The target is a bacterial four helix bundle protein.

Target sequence: MATIKEFEDLEMWQDTRLFCNKIYIHVKDIKDYSFKDQIQRASVSIMNNIAEGFERSSDADFCKFLVIAKSSAGEVRSMLYLAGDFSYITIEKRDELIQDCKKIAIKIKKLITYLQSNIKTIKH

Starting minibinder sequence: ETEREARLREIRFKFINTFAATAESDDPRLERLERLFKKYRAAGDVEGQDRVAKQYVKLGAEIMEAERRAQ

All structures here are computed rather than measured, so every effect on binding is a prediction.

## Trial 1: F13I

F13, on the binder's first helix, rests against the target's I4, F54 and F62. Is the binder predicted to bind better with F13I? Yes, far better, and this variant becomes the working design.

The binder shifts, and I13 keeps target F54 while meeting K5, E6, D9 and L10. Binder R9 gains a salt bridge to target E6, although binder I16 loses target L111 and Y114. The smaller, branched side chain probably lets the helix settle more snugly against the start of the target chain.

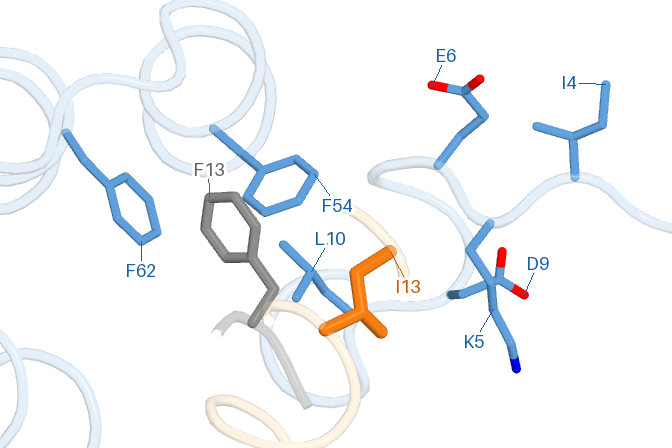
F13I among target I4, K5, E6, D9, L10, F54 and F62, with the old side chain gray, the new one orange and target residues blue. Here and below, any dashes link polar atoms that lie close in one sampled model; some don't hold up in repeat predictions, and the text doesn't count them.

## Trial 2: N17Y

One helical turn along, binder N17 hydrogen bonds to the backbone of target D9 and E11. Is the N17Y variant predicted to be the better binder? No, it is predicted to be far worse, so N17 stays.

The variant cannot be placed reliably on the target. Asparagine's short amide suits an exposed backbone, and a bulky tyrosine probably cannot reproduce those bonds in the same space.

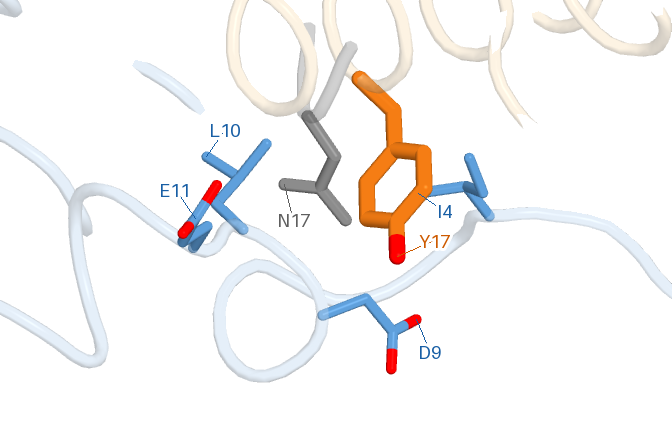
N17Y beside target I4, D9, L10 and E11.

## Trial 3: I13Q+A23Y+R41N

Binder I13 sits by target L10 and F54, loop residue A23 touches target K107 and K110, and R41 on the second helix forms a salt bridge with target D59. Does I13Q+A23Y+R41N compromise predicted recognition of the target? Yes, severely, and the working design stands.

No trustworthy arrangement of the complex emerges. A polar residue at 13, crowding at 23 and the lost charge at 41 could each contribute.

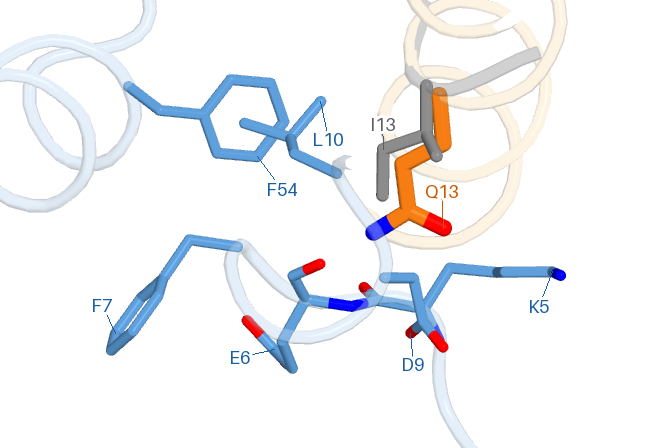
I13Q laid onto the working design's pose, near target K5, E6, F7, D9, L10 and F54.

## Trial 4: R12W+I13Y+R35D

Binder R12 touches target F54, bonds to the S57 backbone and pairs with D59. Its neighbor I13 lies against target L10 and F54, while binder R35 has no lasting contact. Is binding expected to improve with R12W+I13Y+R35D? No, it comes out far worse, and the variant is dropped.

The binder moves, placing W12 against target F62, Y114 and L115, and Y13 against target I4, K5, E6 and F54. D35 stays clear of the target. Restoring an aromatic ring at 13 is a plausible cause given the first trial, though it is not isolated here.

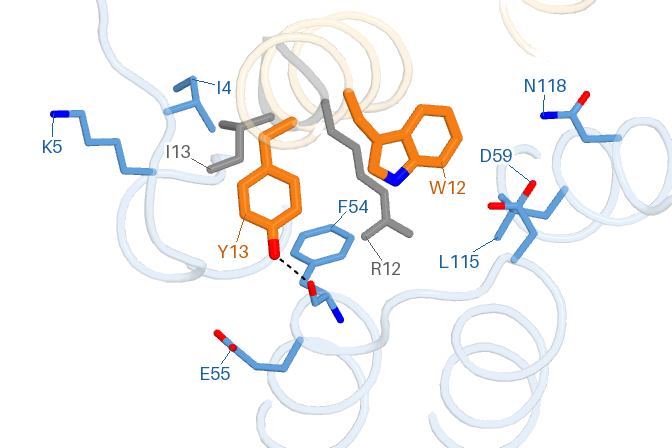
I13Y and R12W with target I4, K5, F54, E55, D59, L115 and N118.

## Trial 5: A20T

A20, on the binder's first helix, lies against target M12 and K107. Is the A20T variant predicted to be the better binder? No, the two are predicted to be comparable, so the working design is unchanged.

T20 touches the same residues. Elsewhere, contact with target N118 appears while some with F62 and Y114 disappear. The site seems to have room for threonine without rewarding it.

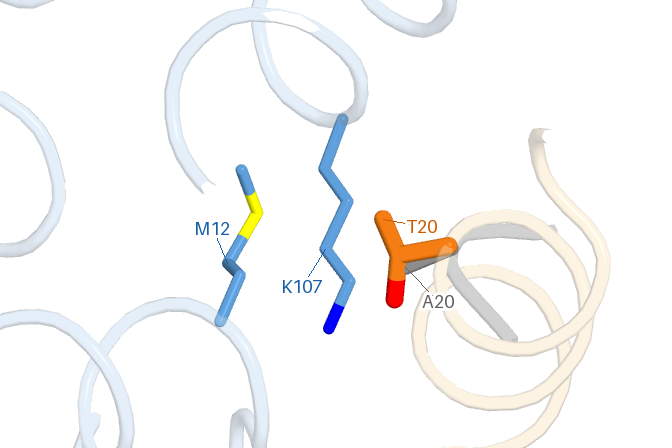
A20T next to target M12 and K107.

## Trial 6: F15M+E24I+E34D

Binder F15 and E34, on the first and second helices, both lean on target Y114, while E24 in the loop grazes target I106. Does F15M+E24I+E34D compromise modeled recognition? Yes, by a wide margin, and none of the replacements is kept.

M15 hardly reaches target Y114 and I24 has no stable partner, though D34 still touches and hydrogen bonds to that tyrosine. Binder I16 also loses target F54 and F62. Looser packing around these aromatic residues may contribute, but no single replacement can be blamed.

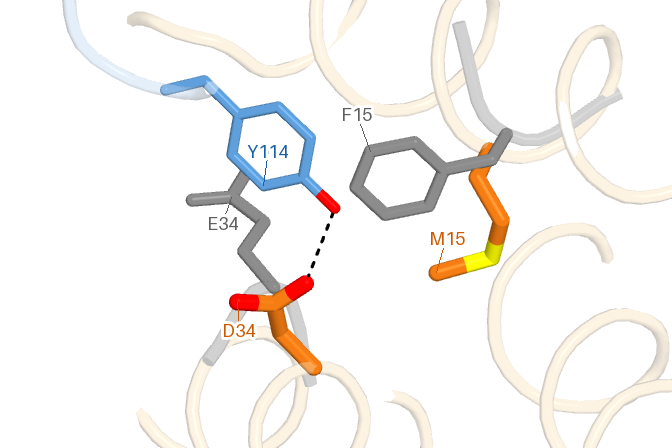
E34D and F15M around target Y114.

## Trial 7: I13E+E34V+R35Q

Binder I13 nestles among target K5, E6, D9, L10 and F54. On the binder's second helix, E34 contacts target Y114 and R35 has no steady partner. Does the binder bind better in the prediction with I13E+E34V+R35Q? No, far worse, so the working design stays.

The modeled complex is too uncertain to read contacts from. One likely problem is that glutamate at 13 brings a negative charge into a partly hydrophobic site flanked by the target's acidic E6 and D9.

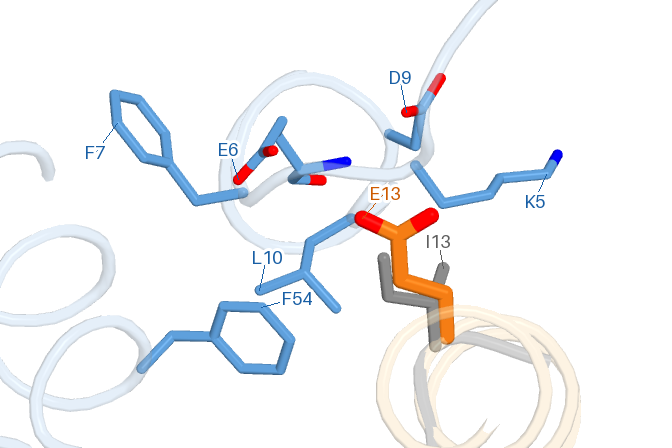
I13E superimposed on the working design's pose, with target K5, E6, F7, D9, L10 and F54.

## Trial 8: R9D+A23W+K38Y

Binder R9 pairs with target E6, and A23 lies against target K107 and K110. K38, on the binder's second helix, hydrogen bonds to the backbone of target Y114, L115 and S117. Is R9D+A23W+K38Y predicted to be the better binder? No, it is predicted to be much worse and is set aside.

No dependable binding position is found. Reversing the charge at 9 could repel target E6, and the two new rings may be hard to accommodate.

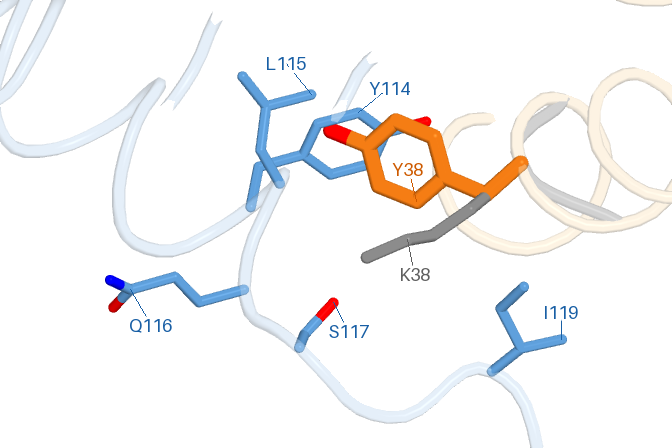
K38Y overlaid on the working design's pose, beside target Y114, L115, Q116, S117 and I119.

## Trial 9: F19L+A20T

On the first helix, binder F19 contacts target K110, L111 and Y114, and its neighbor A20 meets target M12 and K107. Is the binder predicted to bind better with F19L+A20T? Yes, better, and both replacements enter the working design.

L19 and T20 keep the same partners. Nearby, binder R12 gains target F62 and binder I16 gains target L111, while both leave F54. Since A20T alone makes little difference, F19L probably drives the gain, alone or together with T20. Leucine may fit this stretch of target helix more comfortably than a rigid ring does.

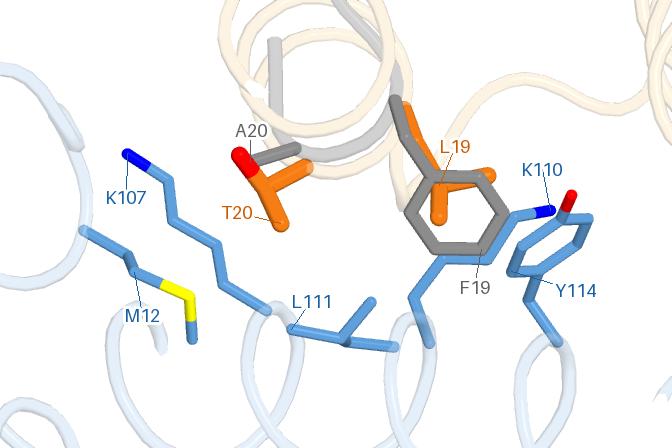
F19L and A20T against target M12, K107, K110, L111 and Y114.

## Trial 10: F15M+K38Q+R41Y

In the working design, F15 touches target Y114, K38 touches target N118, and R41 pairs with target D59. Does F15M+K38Q+R41Y compromise recognition? No, predicted recognition is essentially unaffected, but the replacements are not carried forward.

M15 only brushes target Y114. Q38 hydrogen bonds to target S117 and N118, and Y41 bonds to target D59 while reaching N118 and I122. These new interactions may offset the lost salt bridge and aromatic contact.

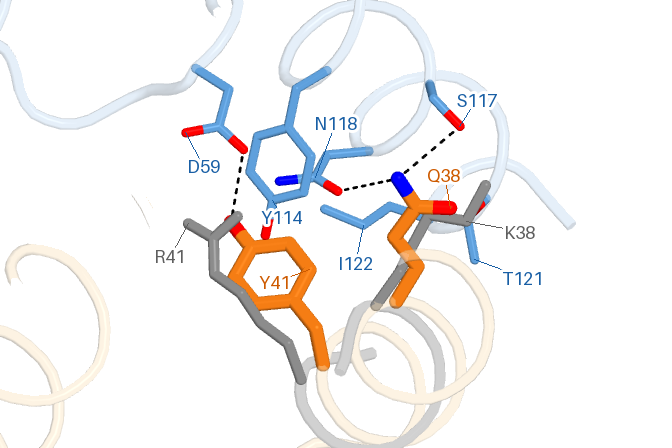
K38Q and R41Y with target D59, Y114, S117, N118, T121 and I122.

## Trial 11: L19H

Binder L19 fits against target K110, L111 and Y114. Is the L19H variant predicted to be the better binder? No, it is predicted to be worse, and leucine stays.

H19 keeps those neighbors and even adds a hydrogen bond to the backbone of target K110. The patch is largely nonpolar, so that bond probably fails to repay the cost of stripping water from histidine.

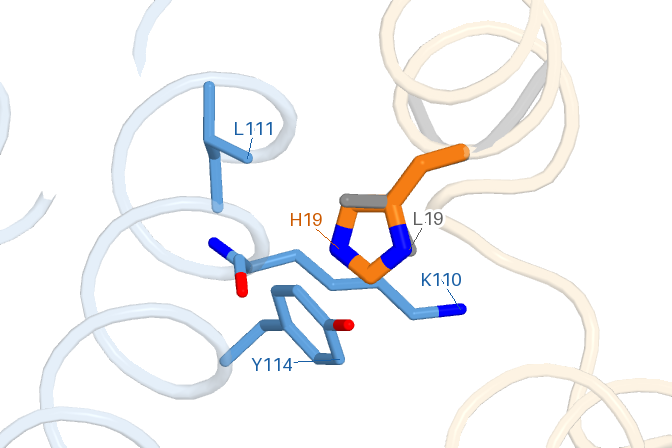
L19H beside target K110, L111 and Y114.

## Trial 12: R12L+L19I+A23P

Binder R12 engages target D59 and F62, L19 meets target K110, L111 and Y114, and A23 touches target I106, K107 and K110. Is binding expected to improve with R12L+L19I+A23P? No, it is far worse in the prediction, and the working design holds.

L12 has no consistent contact, I19 retains only target Y114, and P23 makes just a backbone hydrogen bond to target K110. Binder T20 also loses target M12. Thinner packing at all the replaced positions likely outweighs the contacts gained elsewhere.

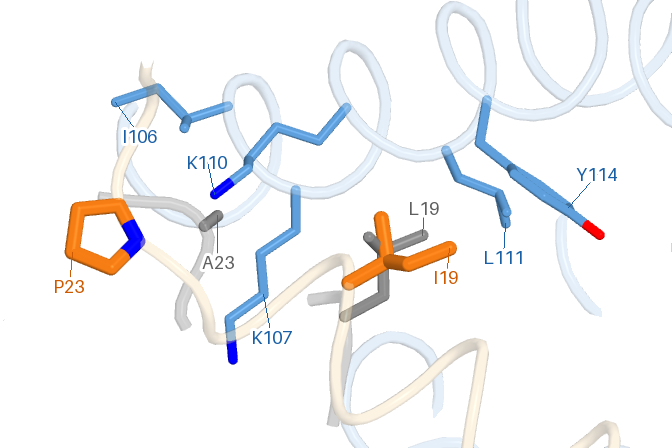
L19I and A23P along target I106, K107, K110, L111 and Y114.

## Trial 13: I16V+F37K+R41N

Binder I16 spans target L10 and L111. On the second helix, F37 skims target Y114 and R41 pairs with target D59. Does I16V+F37K+R41N compromise predicted recognition? Yes, it does, so the variant is not kept.

V16 holds the same partners and K37 hydrogen bonds to target Y114, but N41 only grazes target N118 and I122. The lost D59 salt bridge or valine's smaller volume may matter, even though binder E34 gains a salt bridge to target K110.

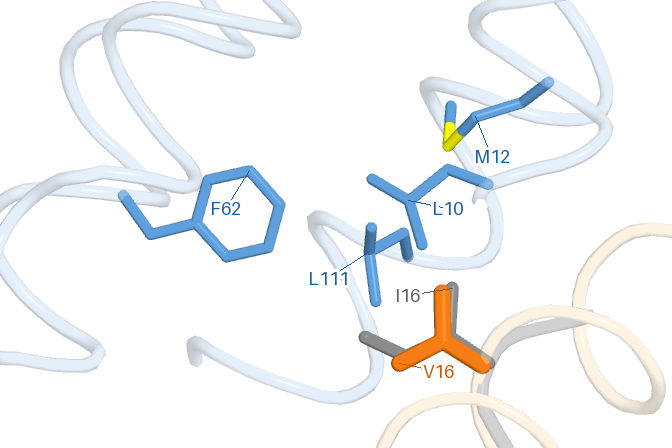
I16V among target L10, M12, F62 and L111.

## Trial 14: R12W+K38S+E67A

Binder R12 pairs with target D59 and touches F62, K38 rests on target N118, and E67 on the binder's third helix makes no regular contact. Is R12W+K38S+E67A predicted to be the better binder? Yes, it is predicted to be better and becomes the working design.

W12 lies against target F54, Y114 and L115, while S38 hydrogen bonds to target Y114 and N118. A67 remains off the interface. A broad ring covering hydrophobic surface, with a small polar residue nearby, plausibly explains the gain, although the credit cannot be divided. The result also suggests that W12 alone does not account for trial 4.

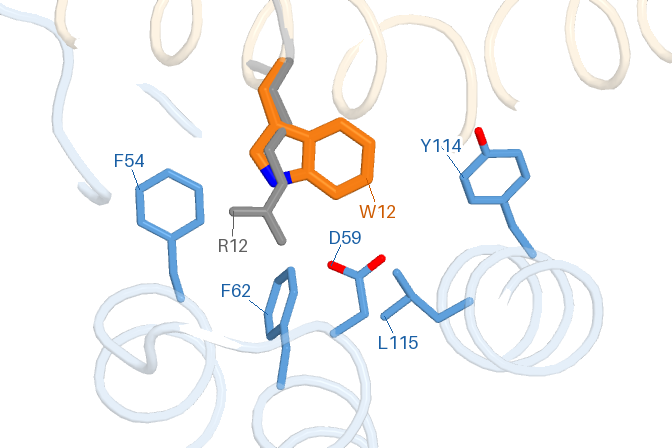
R12W with target F54, D59, F62, Y114 and L115.

## Trial 15: R9D+A23L

Binder R9 now lies along target K5 and F54, and binder A23 touches target I106 and K110. Is the binder predicted to bind better with R9D+A23L? No, worse, and neither replacement is adopted.

The short D9 loses target F54 and scarcely reaches K5. L23 adds target K107, but binder E24 slips off target I106. Lost reach and an acidic charge at 9 could be responsible, as could extra bulk in the loop.

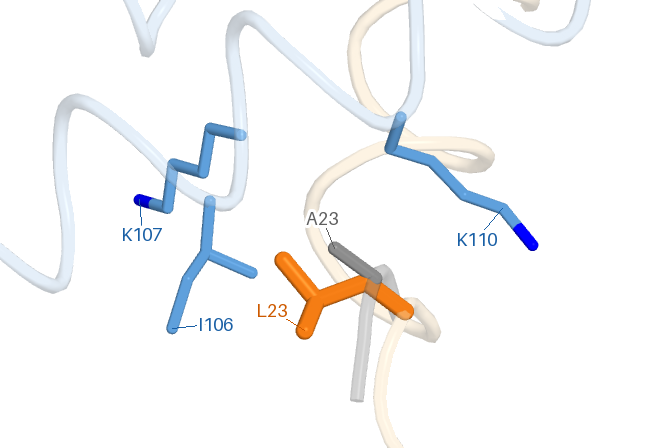
A23L near target I106, K107 and K110.

## Trial 16: R9Y+S38F

Binder R9 contacts target K5 and F54, while binder S38 hydrogen bonds to target Y114 and N118. Does R9Y+S38F compromise recognition? Yes, predicted recognition suffers, and the working design is retained.

Y9 touches target T3, K5, D9 and F54, with hydrogen bonds to D9 and the E6 backbone. F38 trades serine's bonds for contact with target N118, T121 and I122. Meanwhile binder W12 loses target Y114 and L115, suggesting that the new rings gain their contacts at the expense of more useful ones.

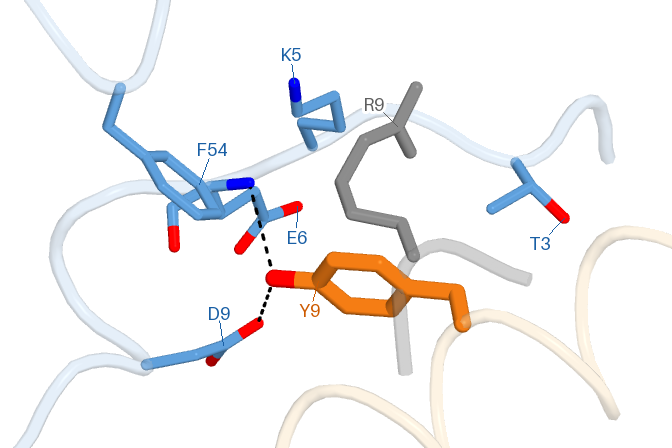
R9Y beside target T3, K5, E6, D9 and F54.

## What this target wants from a binder

The best design overall comes from trial 14. It carries R12W+I13's parent replacement F13I, along with F19L+A20T+K38S+E67A, and is predicted to bind far better than the start, with a confidently modeled interface.

Final sequence: ETEREARLREIWIKFINTLTATAESDDPRLERLERLFSKYRAAGDVEGQDRVAKQYVKLGAEIMEAARRAQ

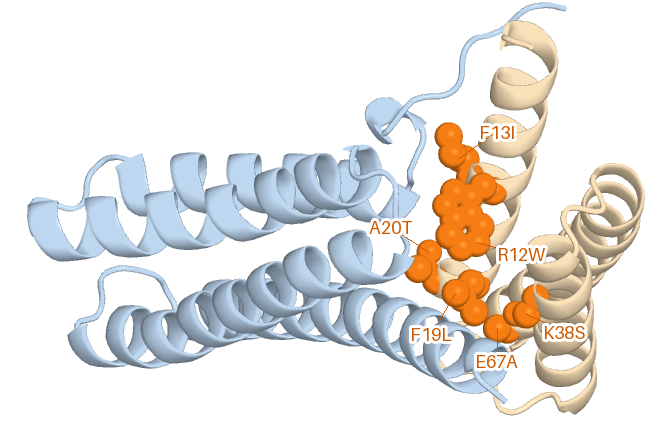
The final complex, with the target pale blue, the binder pale orange and side chains that differ from the start as orange spheres.

The predictions favor an interface carried by the binder's first helix. The clearest preferences are for medium-sized aliphatic residues, I13 by target L10 and F54 and L19 by target L111 and Y114, plus a short amide, N17, bonding to the backbone of target D9 and E11. They disfavor phenylalanine at 13, tyrosine at 17 and histidine at 19.

Other preferences rest on combined replacements and are less certain. The favored binder has a long side chain at 9, a broad aromatic at 12 alongside a small hydrogen-bonding residue at 38, isoleucine at 16 and alanine at 23. Its F15 contacts target Y114 and its R41 pairs with target D59, though both can be exchanged in one combination at little predicted cost. Combinations with polar residues at 13, aspartate at 9, bulky residues or proline at 23, or aromatic rings at 38 are all predicted to bind worse.